# Tuning a Nanobody Against an ATP Synthase Subunit, One Swap at a Time

## The target and its site

The target is the N-terminal domain of an ATP synthase F1 delta/epsilon subunit from the Patescibacteria group. ATP synthase is the rotary enzyme that makes most of a cell's ATP. The binder is a nanobody, numbered here sequentially along its chain.

Target sequence: MIETEKEKILQVRINKATEVVWEGEALSVSSRNAKGEFDILGMHSNFICLVRDDPIKIIQLDGTSNTYNFKQSVLFVNNNTVKIYSNIE

Starting binder sequence: EVQLVESGGGLVQAGESLRLSCAASGSRRPILVMGWYRQPPGKQREGVAAITLNDRTNYAESVKGRFAISKANAKNTVYLQMNSLRPEDTAVYYCKVDVGIYDYWGQGTQVTVSS

Folding the sequences together gives this model.
Amino acid sequence: MIETEKEKILQVRINKATEVVWEGEALSVSSRNAKGEFDILGMHSNFICLVRDDPIKIIQLDGTSNTYNFKQSVLFVNNNTVKIYSNIE
Amino acid sequence: EVQLVESGGGLVQAGESLRLSCAASGSRRPILVMGWYRQPPGKQREGVAAITLNDRTNYAESVKGRFAISKANAKNTVYLQMNSLRPEDTAVYYCKVDVGIYDYWGQGTQVTVSS
Repeated sequence: MIETEKEKILQVRINKATEVVWEGEALSVSSRNAKGEFDILGMHSNFICLVRDDPIKIIQLDGTSNTYNFKQSVLFVNNNTVKIYSNIE
Repeated sequence: EVQLVESGGGLVQAGESLRLSCAASGSRRPILVMGWYRQPPGKQREGVAAITLNDRTNYAESVKGRFAISKANAKNTVYLQMNSLRPEDTAVYYCKVDVGIYDYWGQGTQVTVSS
């Protein structure tokens, strides 16, 4: 089944406590966990992962990228939505 | 793993044009973004232009309307058409390729614009 261009775009929100650190559209969210490197692209299935002491890289729709460094983050991926909940220690 | 081959730099007079190219090979991951950065003499490296796999583009304000980024469909090659060049465009220009978690940089090509 061919998915539309809109379904390849991630909706990303980074929360730290009660503060939204960043929110926007992205091409990818990437990081490392205990099992290695991973890239979250659009059209992915639901999953949850833990990132500890590794940067989270977000590539935005226009091709710019930002890197966020948190002590520990939980990433929730649901359809094309990525929610990142971070606690800094 | 990804290899970048840059070309097209050189010395030109103000008002003239140059076209840079950068061919990427060896990537096992989809190339999400291809772009150009530059480092003017004595200054920090700065972004110039980028193009995504979906052909969306981003330009530094200082080059809008003068520079155009494009890519070749079949060759993983990005081009930077540089028109109406000014002495302040003098810099080493670097190709950058993003495949997600990893990015790769070219070795750079010198562009010198004399008045």

Every structure here is modelled, and every effect on binding is a computed judgment, based on how a structure prediction model rated the interface; nothing was measured.

The site is mostly a strand surface of mixed character. It offers greasy patches (L27, I59, L61), small polar residues (S30, S31), acids (E37, D39, D62) and a prominent base, K57. In the starting model, binder R29 in CDR1 paired with target D39, while V33 rested on G63. In CDR2, T52 touched L27 and D62, R56 lay on L61, and N58 on D62. In CDR3, D98 and D103 both formed salt bridges with K57, I101 covered S30, S31 and E37, and Y102 hydrogen-bonded to E37.

Each trial below altered the working design, meaning the best binder so far. A variant replaced it only if it was predicted to bind better.

## Trial 1: R56Y

This swap put a tyrosine in place of the CDR2 arginine whose side chain lay against target L61. R56Y was predicted to be unfavorable for binding the target, so the starting design stayed in place. The model gave no reliable placement for Y56, so its new contacts can't be read. One plausible reason is the loss of arginine's positive charge at a site with several acids.

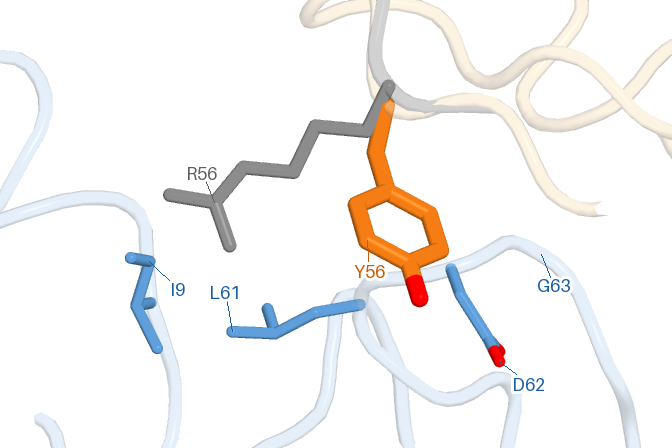
R56Y laid onto the earlier design's pose, near target I9, L61, D62 and G63, with the old side chain gray, the new one orange and target residues blue. Here and below, any dashes link polar atoms that lie close in one sampled model; the description keeps to bonds found in a majority of the models.

## Trial 2: N58H, G100Y, D103Q

Three swaps came together. N58 touched target D62, G100 hydrogen-bonded to K57 through its backbone, and D103 held a salt bridge with K57. What this variant did to predicted binding, relative to the working design, was reduce it, and the start was kept. H58 still touched D62, and Y100 gained contacts with S30, S31 and E37, but Q103 only grazed K57 and S65. The binder also shifted on the target. A neutral glutamine cannot form a salt bridge with K57, which may have contributed, though the trio can't be untangled.

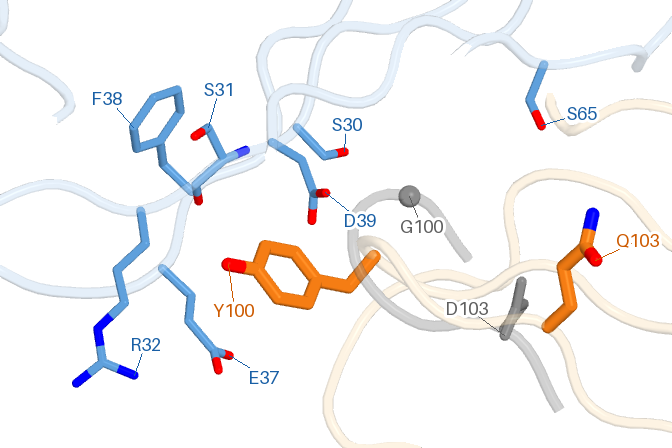
G100Y and D103Q near target S30, S31, R32, E37, F38, D39 and S65.

## Trial 3: I101Y

I101 sat in CDR3, its side chain over target S30, S31 and E37 and its backbone hydrogen-bonded to S30 and D39. As a result of I101Y, predicted affinity toward the target was gained, and the variant became the working design. Y101 kept all of those contacts and added one with R32. The likely reason is size: the larger aromatic side chain covered more of the surface.

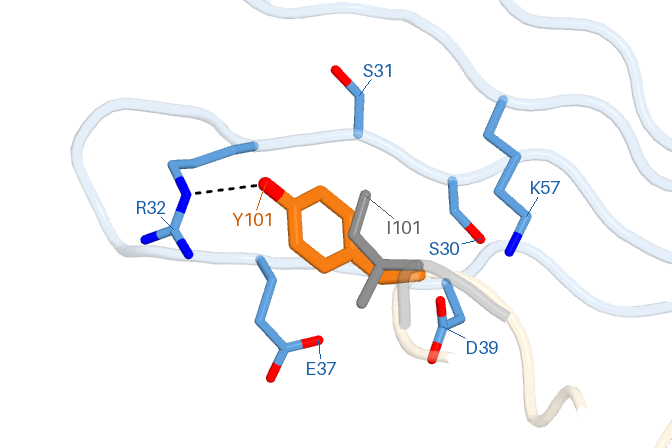
I101Y near target S30, S31, R32, E37, D39 and K57.

## Trial 4: L53Q

L53, in CDR2, made only light contact with target K8. Against the working design, L53Q was predicted to leave the binder essentially unchanged, so it was not carried forward. Q53 made a similarly light contact, now with L27. With so little touching the target before or after, there was probably little to win or lose.

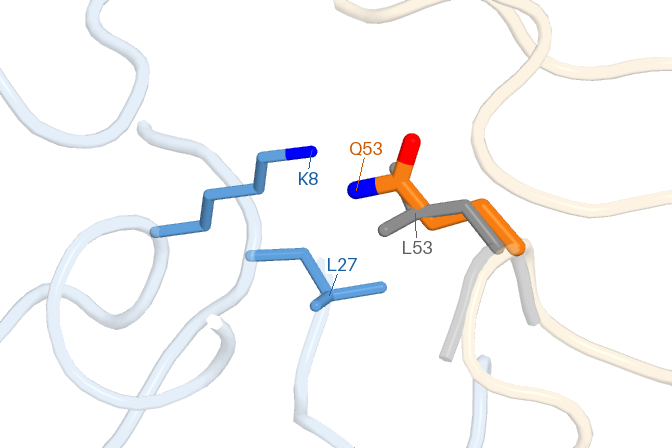
L53Q near target K8 and L27.

## Trial 5: D98E

D98, in CDR3, paired with target K57 and also rested on I59. The swap kept the acid and lengthened its side chain. D98E, applied to this binder, was predicted to yield a looser binder of the target, and the working design stayed as it was. Yet E98 kept both the salt bridge with K57 and the contact with I59. The listed contacts don't explain the drop.

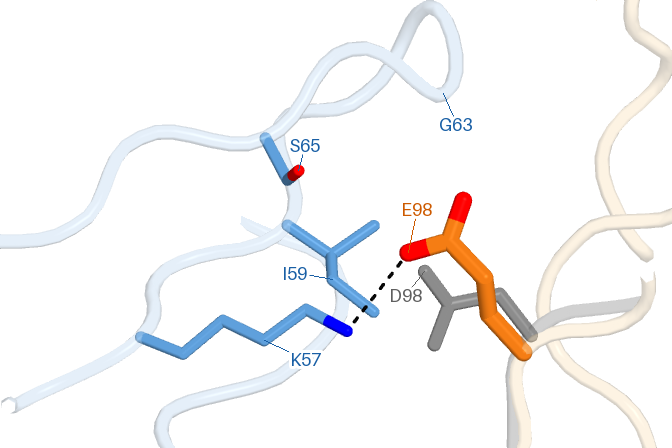
D98E near target K57, I59, G63 and S65.

## Trial 6: R56Y, N58R, D98E

In the working design, R56 formed a salt bridge with target E5 and lay on L61, the side chain of N58 hydrogen-bonded to the backbone of D62, and D98 paired with K57 while touching I59. The triple variant showed reduced predicted binding, and it was set aside. Y56 and R58 both packed against D62, and E98 kept its salt bridge. Elsewhere, T52 lost D62 and Y101 lost contacts with S30 and E37. Tyrosine cannot replace arginine's salt bridge with E5, a likely part of the cost, although the three effects weren't separated.

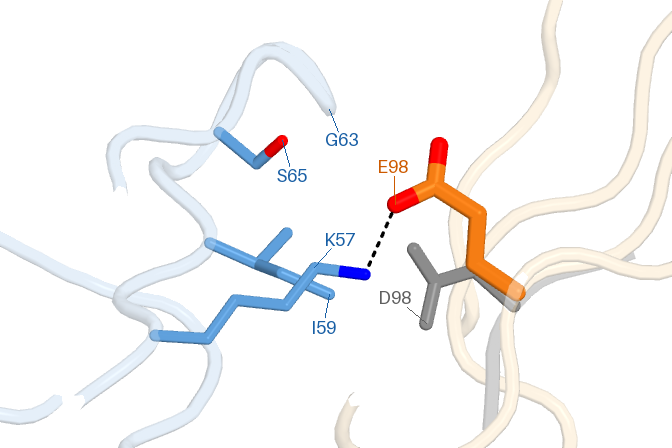
D98E, from the triple variant, near target K57, I59, G63 and S65.

## Trial 7: D98G

Here the same CDR3 aspartate, with its salt bridge to target K57 and its contact with I59, gave way to glycine. D98G was predicted to be unfavorable for the target, and the working design stood. G98 had no steady contact with the target. The inference is simple: glycine has no side chain with which to answer K57's charge or cover I59.

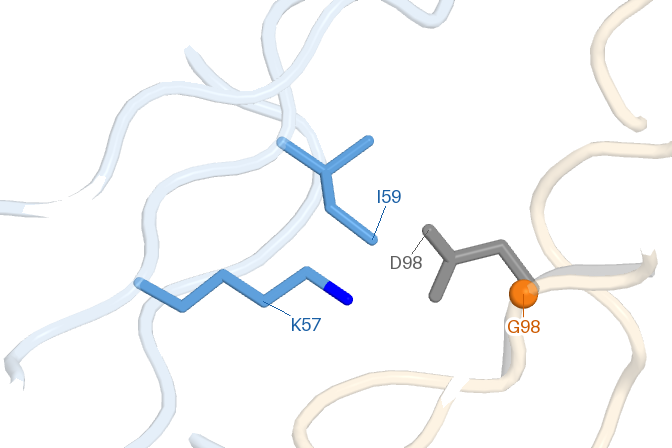
D98G near target K57 and I59.

## Trial 8: T52E, N54Q, D103S

T52 packed on target L27 and D62, N54 lightly touched E5 and L27, and D103 lightly touched K57. What the triple variant did to predicted binding, relative to the working design, was reduce it by a wide margin, so nothing was carried forward. None of the three new residues could be placed with confidence. T52E puts a negative charge where threonine had faced acidic D62, and that repulsion may have hurt, but the swaps were not tested apart.

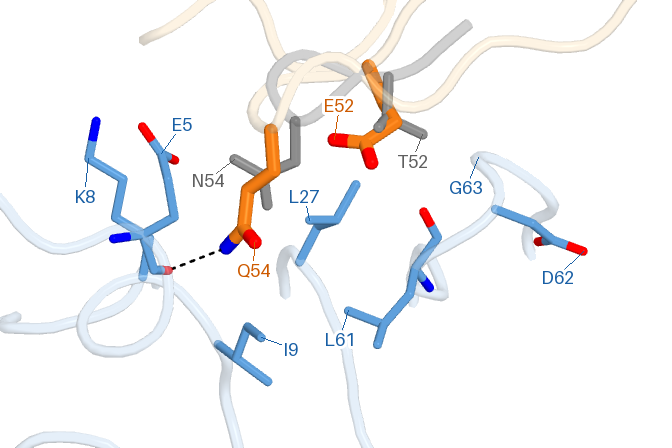
T52E and N54Q near target E5, K8, I9, L27, L61, D62 and G63.

## Trial 9: V33P

V33, in CDR1, rested against target G63. As a result of V33P, predicted affinity was lost, and heavily; the working design remained. The model found no trustworthy position for P33, so its contacts are unknown. Proline restricts the backbone, which may have disturbed the loop's shape.

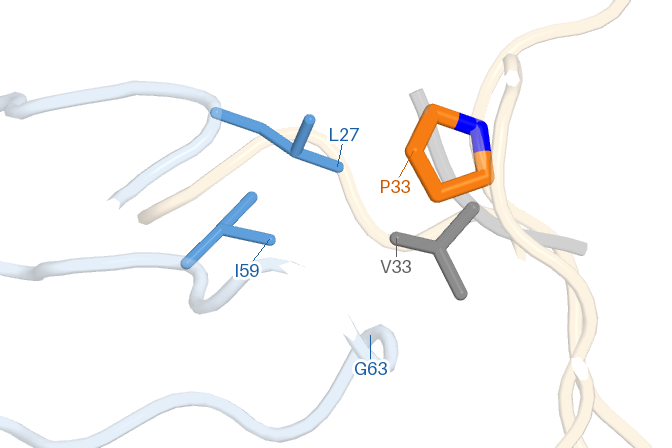
V33P laid onto the earlier design's pose, near target L27, I59 and G63.

## Trial 10: T52Y, N54K, R56M

This group changed three CDR2 residues: T52, on target L27 and D62; N54, lightly touching E5 and L27; and R56, paired with E5 and lying on L61. Against the working design, the trio was predicted to leave a far poorer binder, and it was dropped. The new side chains had no dependable placement. Methionine carries no charge, so M56 could not keep the salt bridge with E5; that may be one factor among the three.

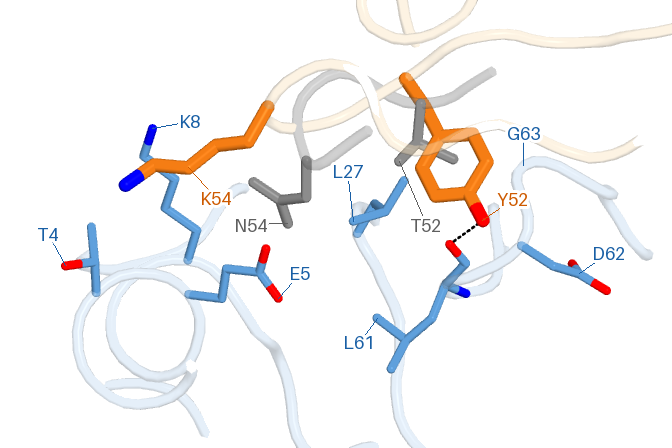
T52Y and N54K near target T4, E5, K8, L27, L61, D62 and G63.

## Trial 11: L32P, T52L, N54E

L32, in CDR1, packed on target L41. T52 covered L27 and D62, and N54 brushed E5 and L27. These swaps, applied together, were predicted to yield a much looser binder of the target, and the working design was kept. Again, no new contact could be read reliably. N54E brings a negative charge close to acidic E5, a possible source of repulsion, though the blame can't be divided.

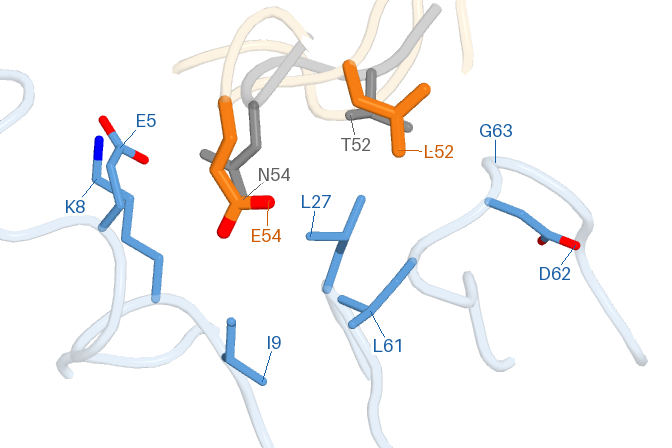
T52L and N54E near target E5, K8, I9, L27, L61, D62 and G63.

## Trial 12: L32Y, N54D, Y101I

Y101I restored the starting residue at a position whose tyrosine covered target S30, S31, R32 and E37. It came with changes to L32, on L41, and N54, near E5 and L27. The variant showed strongly reduced predicted binding, and Y101 stayed. The model was unsure of all three new residues. Isoleucine is smaller than tyrosine and may have covered less surface, but its partners could equally be responsible.

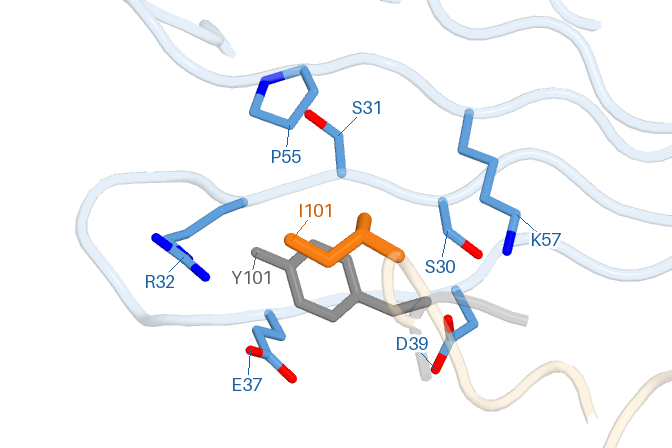
Y101I near target S30, S31, R32, E37, D39, P55 and K57.

## Trial 13: V33R, V99R, Y101L

V33 rested on target G63, V99 lightly touched D39, and Y101 covered the S30, S31, R32 and E37 patch. The combination was predicted to be highly unfavorable for the target, so the working design was unchanged. No new contacts could be assigned with confidence. V33R replaces a small greasy side chain with a long charged one, which may have fitted poorly, though no swap was isolated.

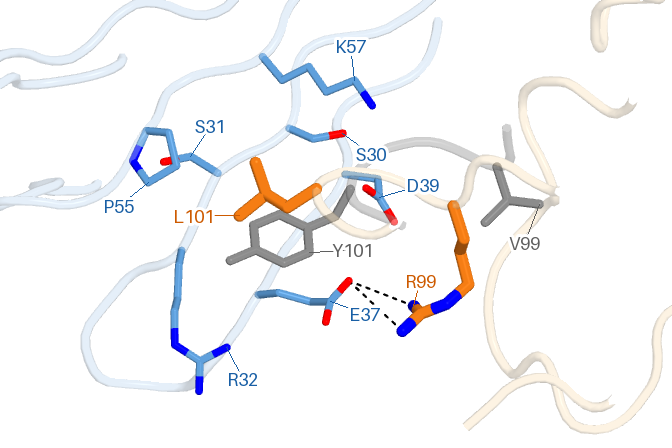
V99R and Y101L near target S30, S31, R32, E37, D39, P55 and K57.

## Trial 14: N58H

This time N58H was made alone. The side chain of N58 hydrogen-bonded to the backbone of target D62. What the swap did to predicted binding, relative to the working design, was reduce it, and N58 was retained. H58 still packed on D62 but no longer made the hydrogen bond, whose loss is the likeliest reason.

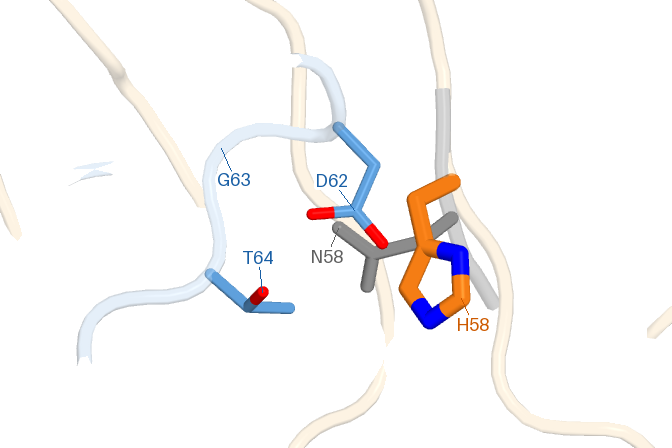
N58H near target D62, G63 and T64.

## Trial 15: Y101R, Y102L, D103S

Y101 covered target S30, S31, R32 and E37, Y102 packed on E37, and D103 lightly touched K57. As a result of the three swaps, predicted affinity was lost, and the working design held. R101 gained a salt bridge with E37 but sat close to R32, while L102 and S103 made only slight contact with K57. Like charges repel, so the nearness of R101 to R32 may have offset its new salt bridge, but the group hides each swap's share.

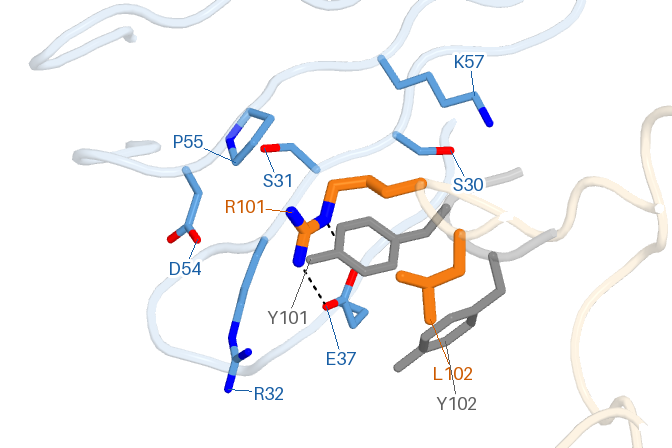
Y101R and Y102L near target S30, S31, R32, E37, D54, P55 and K57.

## Trial 16: N58R, D98E, Y101I

N58 hydrogen-bonded through its side chain to the backbone of target D62, D98 paired with K57 and touched I59, and Y101 covered S30, S31, R32 and E37. Against the working design, this trio was predicted to leave a better binder, and it was carried forward. R58 kept the hydrogen bond to D62, E98 kept the salt bridge, and I101 packed on S30, S31 and P55. Binder R29 also gained contacts with E37 and F38. Added positive charge near acidic D62 may have helped, but no single swap can claim the gain.

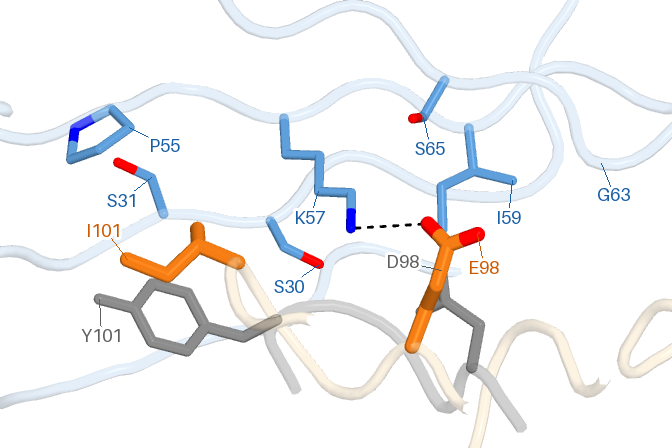
D98E and Y101I near target S30, S31, P55, K57, I59, G63 and S65.

## The best design

The variant from trial 16 finished as the overall best, predicted to bind far better than the start. With I101 restored, it differs from the start only by N58R and D98E. Its modelled interface is only moderately confident.

Final binder sequence: EVQLVESGGGLVQAGESLRLSCAASGSRRPILVMGWYRQPPGKQREGVAAITLNDRTRYAESVKGRFAISKANAKNTVYLQMNSLRPEDTAVYYCKVEVGIYDYWGQGTQVTVSS

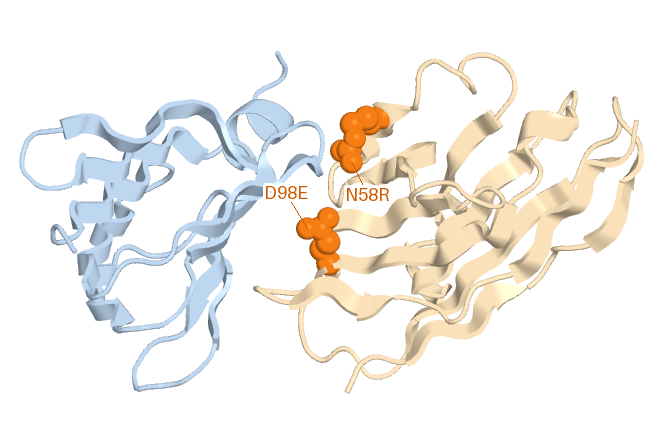
The whole final complex, with the target pale blue, the binder pale orange, and the side chains that differ from the start as orange spheres.

## What this target wants from a binder

The predictions favor matching charge to charge. At position 98, an acid facing target K57 is favored: glycine lost, while glutamate lost alone yet belonged to the best combination. D103 also pairs with K57 in the final model; glutamine and serine there appeared only in losing groups. R29, never varied, answers E37 and D39.

In CDR2, arginine suits position 56, near E5 and L61; tyrosine alone was worse. Position 58 needs a side chain that can hydrogen-bond to the backbone of D62. Asparagine and arginine both managed this, though arginine also appeared in a losing group. T52 and N54 are best left alone, with the caution that they were only ever changed in company. Position 53 tolerated glutamine.

In CDR1, positions 32 and 33 seem to want greasy side chains, and proline at 33 should be avoided. Position 101 favors an uncharged side chain with enough bulk to cover S30 and S31. Tyrosine beat isoleucine in the starting design, yet isoleucine sits in the best one, so the choice depends on its neighbors. Arginine there, close to R32, looks risky.